Tuning a minibinder against a Lentzea SMI1/KNR4 protein

The starting design is a helical minibinder of 91 residues, set against an SMI1/KNR4 family (SUKH-1) protein from Lentzea.

Target sequence: MTVEDTWTRLEERLRTDAPRLHASPLPPAGPGITGLPPDLAAWWRVFGGVDRGALGDESPLLPRYWHPLDVRVAVNRRTSDRIPLAVDCHEDDQLLFADLRTGHVFSDEMTEWPSVGAMLDQVLRLCEHGRDRDREHRLLRYDDGHIGWD

Starting design: MASERAKHYLLQRIKDLARAFEQLGGNPEVAERAKDVKRKLVALGVSPEEIFDVIARRLKDNEEAFEKLEDMIFSPGERYRLRRYRRRYYR

Predicted structure:
Amino acid sequence: MTVEDTWTRLEERLRTDAPRLHASPLPPAGPGITGLPPDLAAWWRVFGGVDRGALGDESPLLPRYWHPLDVRVAVNRRTSDRIPLAVDCHEDDQLLFADLRTGHVFSDEMTEWPSVGAMLDQVLRLCEHGRDRDREHRLLRYDDGHIGWD
Amino acid sequence: MASERAKHYLLQRIKDLARAFEQLGGNPEVAERAKDVKRKLVALGVSPEEIFDVIARRLKDNEEAFEKLEDMIFSPGERYRLRRYRRRYYR
């Protein structure tokens, strides 16, 4: 299944599971971004980030606390070896990166996922089943339409 | 409500920092971040024992990493009290 297909299924789930997040998208940046790992390039073709101001509270899309950046901001902040794709929903100086050579998704503390594709597959499974197969994460749905991760 | 989400976030953060501490071979910058998170949790009324439990469960298969992190983030008084509590987890 392609990254675009995974995102399409996840977006449909977010309409129900995380309506506040689903209502706060940014427009995709378009096809002109080069030098990205294939999975990230594919995702950003159809996803432009989440408008944090419109969201109004945390609802980190990515477990456990990662809020996707505006893709235009992310592109402007790339370096020769990495590009940020998300920020900690509480700590603006804590970033999630993609390694431009390997495609690994990592923070300053650890490798979080082997790829953007693996990351999105996990989020989709958590939305579909409530738990990952390793029971490392669990989706929390709040009454106000926001989400969190356990 | 917002306080409960902040507590939950910080408990998840310190759990992930404990994992990162292990994976990075006892990195002192990770430990300093964990100490800062522990301080914030205590300020929100989370007991040192609850914080200890989250870390110990995450590092259950690596007592050496746990002992190093515990030494770096808890006060001497907390560590003394927690050592008696610790025997329930690591024997």
């Amino acid at each position: 299944m392609t990254v675009e297909d995974t995102w399409t299924r996840l977006e449909e789930r977010l309409r129900t599971d995380a309506p506040r997040l689903h209502a706060s998208p940014l427009p995709p940046a378009g096809p002109g971004i080069t030098g990205l790992p294939p999975d990230l390039a594919a995702w950003w073709r159809v996803f432009g980030g989440v408008d944090r101001g419109a969201l109004g509270d945390e609802s980190p899309l990515l477990p456990r606390y990662w809020h996707p950046l505006d893709v235009r901001v992310a592109v402007n902040r790339r370096t020769s070896d990495r590009i940020p794709l998300a920020v900690d929903c509480h700590e603006d100086d804590q970033l999630l990166f993609a390694d431009l050579r390997t495609g690994h998704v990592f923070s300053d503390e650890m490798t979080e996922w082997p790829s953007v594709g693996a990351m999105l597959d996990q989020v989709l499974r958590l939305c579909e089943h409530g738990r990952d197969r390793d029971r490392e994460h669990r989706l929390l749905r709040y009454d106000d339409g926001h989400i969190g991760w356990d | 409500m917002a306080s409960e989400r902040a507590k939950h976030y910080l408990l998840q953060r310190i759990k992930d920092l404990a994992r990162a501490f292990e994976q990075l071979g006892g990195n002192p910058e990770v430990a300093e971040r964990a100490k800062d998170v522990k301080r914030k949790l205590v300020a929100l009324g989370v007991s040192p024992e609850e914080i200890f439990d989250v870390i110990a469960r995450r590092l259950k298969d690596n007592e050496e990493a746990f002992e190093k992190l515990e030494d770096m983030i808890f006060s001497p008084g907390e560590r003394y009290r927690l050592r008696r509590y610790r025997r329930r987890y690591y024997r």

The binder's first helix lies across a largely acidic patch of strands and loops, passing the target's Tyr65, Met110, Leu140 and Tyr142. From the second helix, Arg33 and Lys40 pair with the target's Glu109 and Glu91. All structures and binding effects here are computed predictions, not experimental findings.

Each variant is made from the template, the best design so far, and compared with it. Mutations are always in the binder.

What does p.His8Lys do to a first-helix residue that rests against the target's Leu140 and Asp150?

Result: The variant ranks lower, and its placement is too uncertain to read contacts from. A flexible lysine may cover the leucine less well than a ring does.

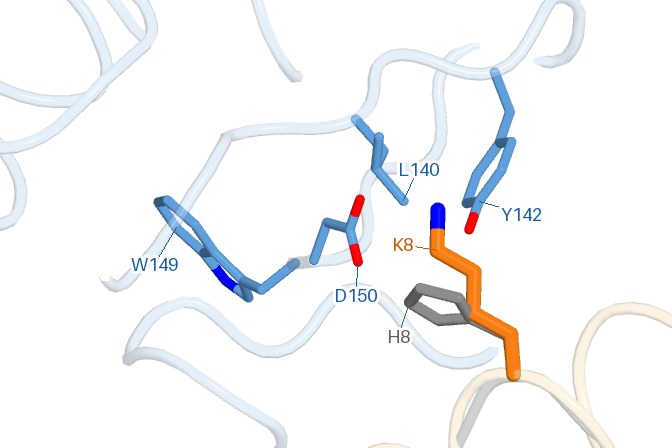
p.His8Lys overlaid on the earlier pose near target Leu140 and Asp150, with the old side chain gray, the new one orange and target residues blue. Here and below, any dashes link polar atoms that lie close in one sampled model; the text follows the consensus of the predictions, so the two can differ.

Arg5 forms salt bridges with the target's Asp57 and Asp144 and leans on its Tyr142. How does p.Arg5Met fare?

Result: It ranks lower, with no reliable docking. Methionine is long but uncharged, so losing the salt bridges is a likely cost.

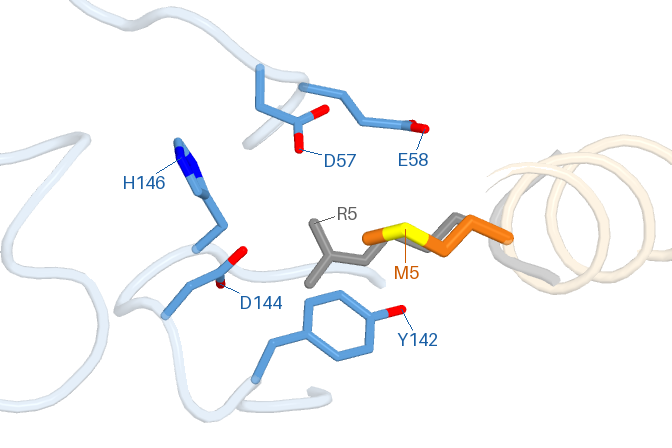
p.Arg5Met overlaid on the earlier pose near target Asp57, Tyr142 and Asp144.

Farther along that helix, Arg19 touches the target's Met110 and pairs with its Glu136. What follows from p.Arg19Gln?

Result: Glutamine ranks lower and leaves the binding mode uncertain. A neutral amide probably makes a poorer partner for the glutamate.

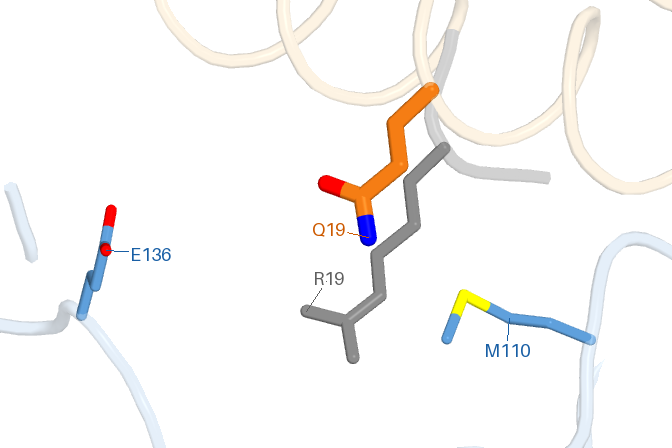
p.Arg19Gln with target Met110 and Glu136.

Val30, in the second helix, has no lasting contact with the target. What is the effect of p.Val30Gln?

Result: The design ranks lower and cannot be placed with confidence. Contacts do not explain this, though valine may support the binder's own fold.

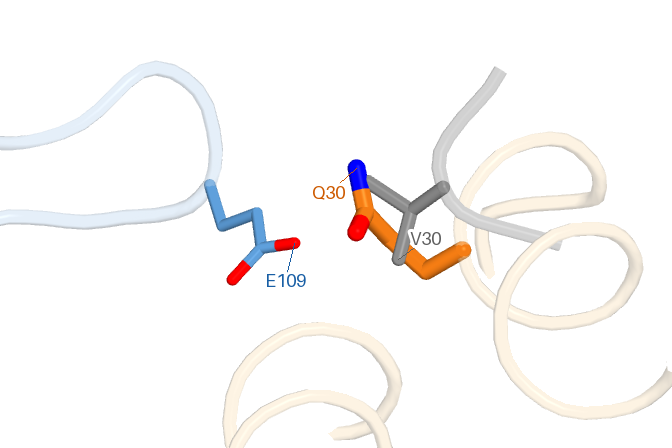
p.Val30Gln with target Glu109.

Val37, on the same helix, also lacks a steady target contact. What about p.Val37Tyr?

Result: This variant ranks higher and becomes the template. Tyr37 lies against the target's Glu91 and hydrogen-bonds to it, while binder Arg13 loses its hydrogen bond to target Gln94. The longer side chain seems to span a gap that valine cannot.

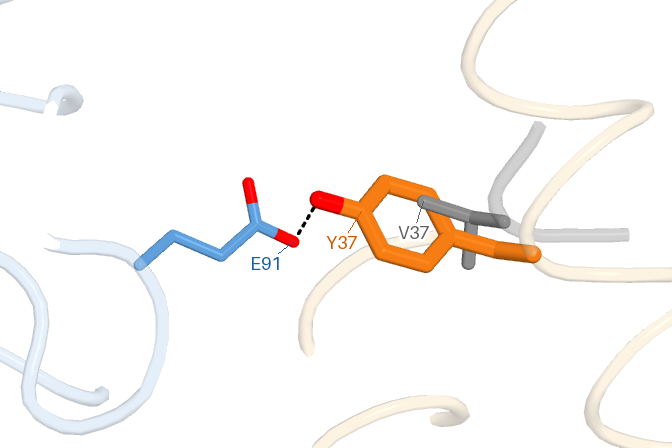
p.Val37Tyr with target Glu91.

In this template, Arg5 pairs with the target's Glu58 and Asp144 and rests against Glu58 and Tyr142. How does p.Arg5Lys compare?

Result: Lysine ranks lower. It keeps the target's Asp144 and Tyr142 but trades Glu58 for Asp57. Charge alone appears insufficient, and arginine's broad, flat tip may fit this cluster better.

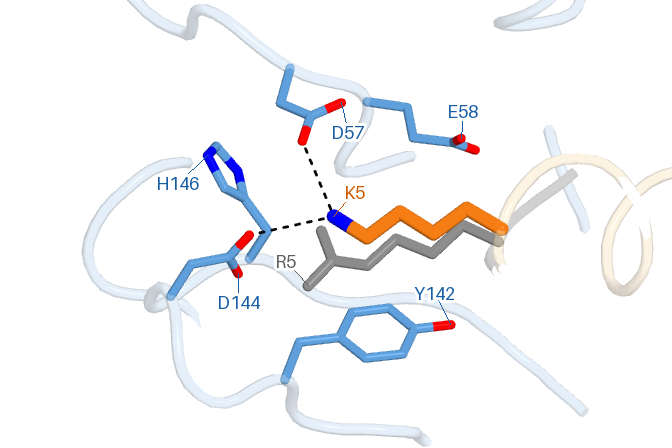
p.Arg5Lys with target Asp57, Glu58, Tyr142 and Asp144.

His8 touches the target's Leu140 and Asp150 and hydrogen-bonds to its Trp149 backbone. Binder Asp16 forms a salt bridge with target Arg64, and both touches and hydrogen-bonds to target Tyr65. What happens with p.His8Tyr/p.Asp16Met?

Result: The pair ranks lower. Tyr8 only grazes the target's Tyr142, and Met16 lies against its Arg64 and Met110 without the polar bonds. Binder Arg13 regains target Gln94. Losing aspartate's charge may matter, but the mutations cannot be separated here.

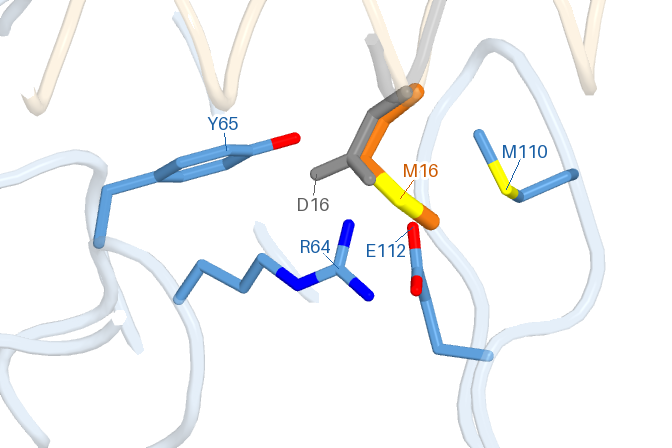
p.Asp16Met with target Arg64, Tyr65 and Met110.

Arg13, midway along the first helix, lies against the target's Tyr65 and pairs with its Asp88 and Glu109. What does p.Arg13Ala bring?

Result: It ranks far lower, with no dependable model of the complex. Alanine has neither charge nor reach, which suggests that this arginine is a central anchor.

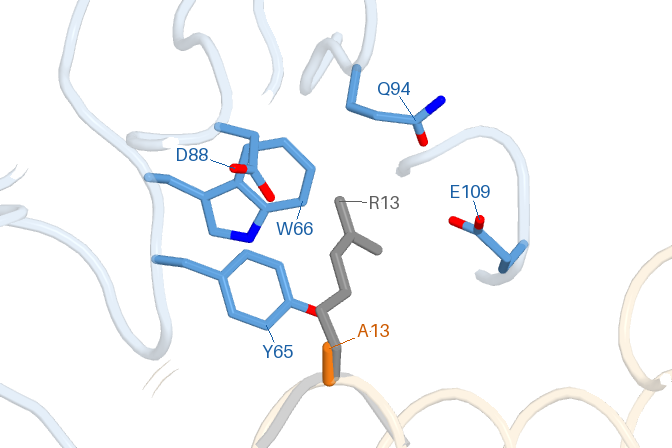
p.Arg13Ala overlaid on the earlier pose near target Tyr65, Asp88 and Glu109.

Arg33 rests on the target's Glu109 and forms a salt bridge with it, while Arg58, in the binder's third helix, has no consistent partner. Where does p.Arg33Glu/p.Arg58Tyr land?

Result: This combination ranks far lower, and its docking is unresolved. Repulsion between Glu33 and target Glu109 is plausible, although Tyr58 could also contribute.

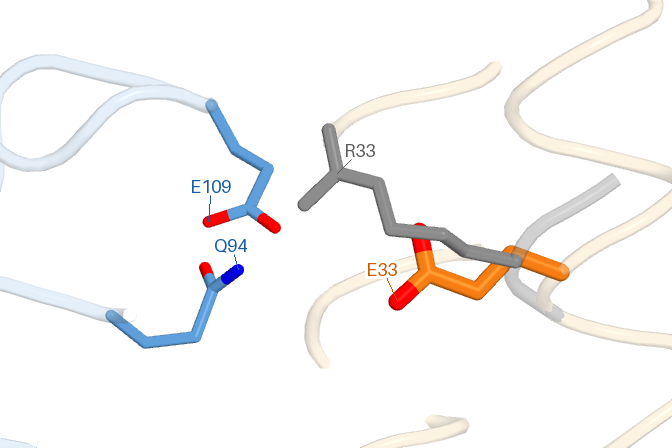
p.Arg33Glu with target Gln94 and Glu109.

Gln12, in the first helix, contacts the target's Arg64 and Asp150 and hydrogen-bonds to both. What comes of p.Gln12Gly?

Result: Glycine ranks higher and joins Tyr37 in the template. It just brushes the target's Arg64 and Tyr65. Binder Lys15 gains a salt bridge with target Asp150, while Arg13 loses its bridge to target Glu109. Glycine usually destabilizes helices, but here the freed space may let the helix settle and Lys15 reach its partner.

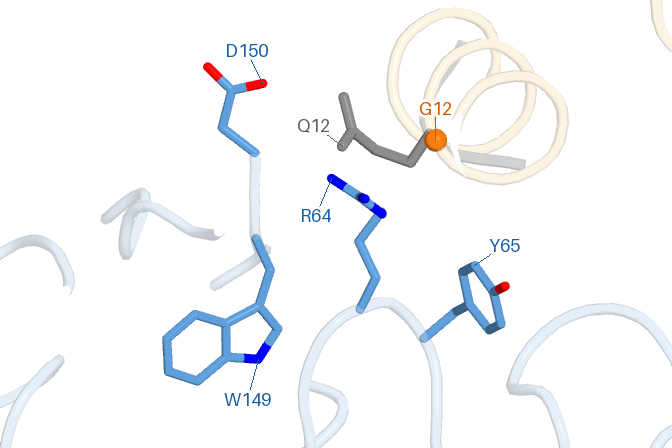
p.Gln12Gly with target Arg64, Tyr65 and Asp150.

Arg19 now pairs with the target's Glu112 as well as Glu136, and still touches Met110. How does p.Arg19Glu perform?

Result: The variant ranks far lower. Glu19 retains only the target's Met110. Elsewhere, binder Tyr9 loses its hydrogen bond to target Glu91 and Lys15 its bridge to Asp150, although Arg13 gains a hydrogen bond to target Tyr65. Placing an acid beside acids probably unsettles the helix's position.

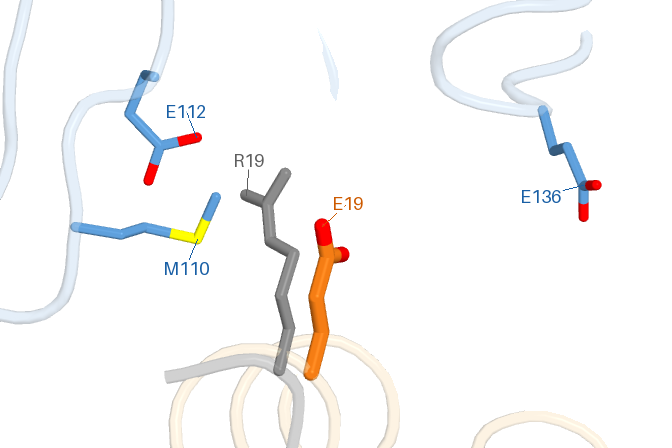
p.Arg19Glu with target Met110, Glu112 and Glu136.

The template's His8 touches the target's Leu140, and its Arg19 has the partners just described. What does p.His8Tyr/p.Arg19Glu give?

Result: It ranks about level, so the template stays. Tyr8 covers the target's Leu140 and Asp150, Glu19 again keeps only Met110, and binder Asp16 also meets Met110. Since Glu19 alone ranks far lower, Tyr8 appears to offset it, perhaps through its larger ring.

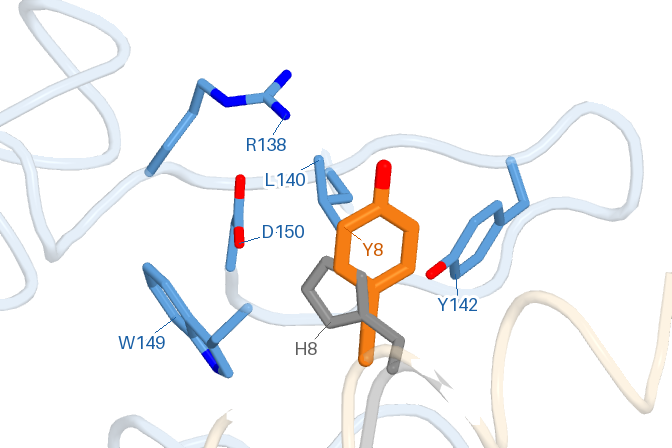
p.His8Tyr with target Leu140 and Asp150.

Arg5 still engages the target's Glu58, Tyr142 and Asp144. What does p.Arg5Lys do with Gly12 present?

Result: Here it ranks far lower. Lysine again swaps the target's Glu58 for Asp57, and binder Tyr9 loses its hydrogen bond to target Glu91. This supports a need for arginine's shape as well as its charge.

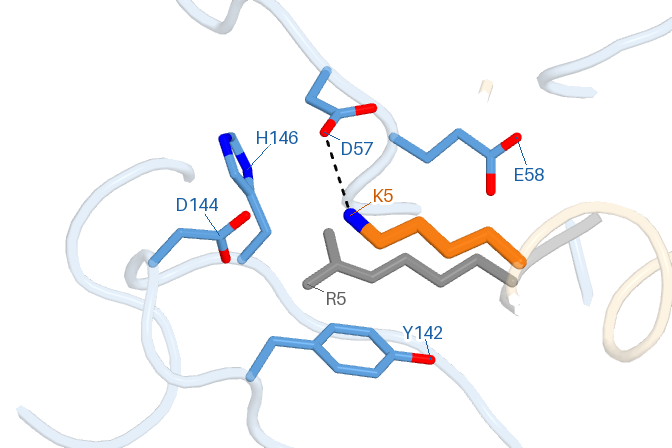
p.Arg5Lys with target Asp57, Glu58, Tyr142 and Asp144.

Tyr37 lies against the target's Glu91 and hydrogen-bonds to it. How does p.Tyr37His turn out?

Result: Histidine ranks lower. It preserves the hydrogen bond but not the packing, even as binder Arg13 gains polar links to target Tyr65 and Glu109. Tyrosine's broader surface therefore seems to matter.

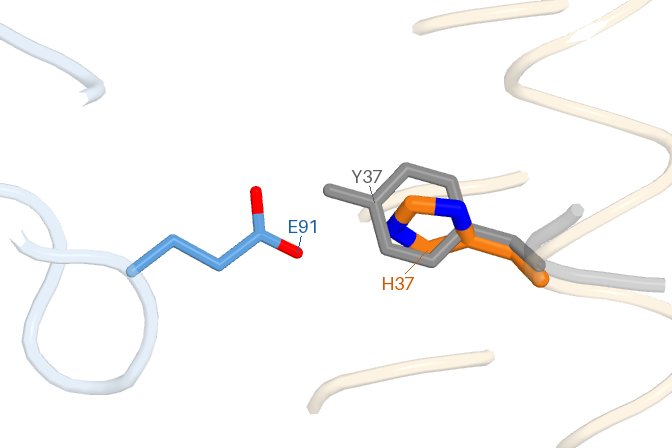
p.Tyr37His with target Glu91.

His8 rests on the target's Leu140, while Arg33 hydrogen-bonds to its Gln94 and pairs with its Glu109. What is the outcome of p.His8Tyr/p.Arg33Lys?

Result: The variant ranks higher, and both mutations are kept. Tyr8 covers the target's Leu140 and Asp150, and Lys33 preserves arginine's links. Binder Arg13 gains a hydrogen bond to target Gln94, and Lys40 a salt bridge to target Glu91. The earlier comparison on the Glu19 background suggests Tyr8 helps, but the share due to Lys33 is unknown.

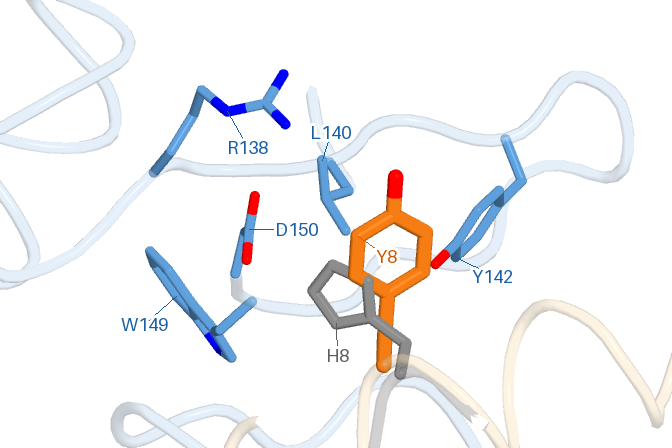
p.His8Tyr with target Leu140 and Asp150.

That variant, p.His8Tyr/p.Gln12Gly/p.Arg33Lys/p.Val37Tyr relative to the start, is the best overall. It ranks far higher than the starting design, and its interface is predicted with confidence.

Final design: MASERAKYYLLGRIKDLARAFEQLGGNPEVAEKAKDYKRKLVALGVSPEEIFDVIARRLKDNEEAFEKLEDMIFSPGERYRLRRYRRRYYR

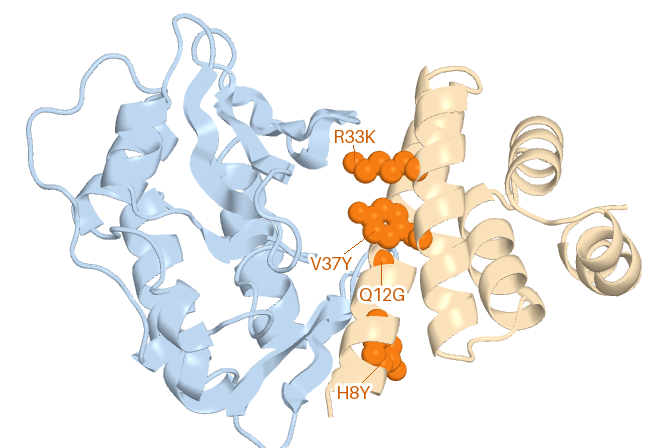
The final complex, with the target pale blue, the binder pale orange and side chains that differ from the start as orange spheres.

For this target, the predictions favor positive charges along the first helix, facing the acidic residues. Binder position 5 prefers arginine, even over lysine, for target Glu58, Tyr142 and Asp144. Arg13 serves target Tyr65, Asp88 and Gln94, and Arg19 serves Met110, Glu112 and Glu136. On the second helix, arginine or lysine at 33 can meet target Glu109.

The predictions also favor tyrosine at binder position 37, against target Glu91, and at 8, over target Leu140, at least with Gly12 present. Glycine at 12 is preferred to glutamine, apparently leaving room for Lys15 to reach target Asp150. Asp16 complements the target's Arg64, though it is never changed alone. Tyr9 and Lys40 contribute contacts but are untested.

The changes to avoid, by these predictions, are removing the charge at binder position 5, 13 or 19, putting acids opposite the target's glutamates, and placing lysine at 8, glutamine at 30 or histidine at 37.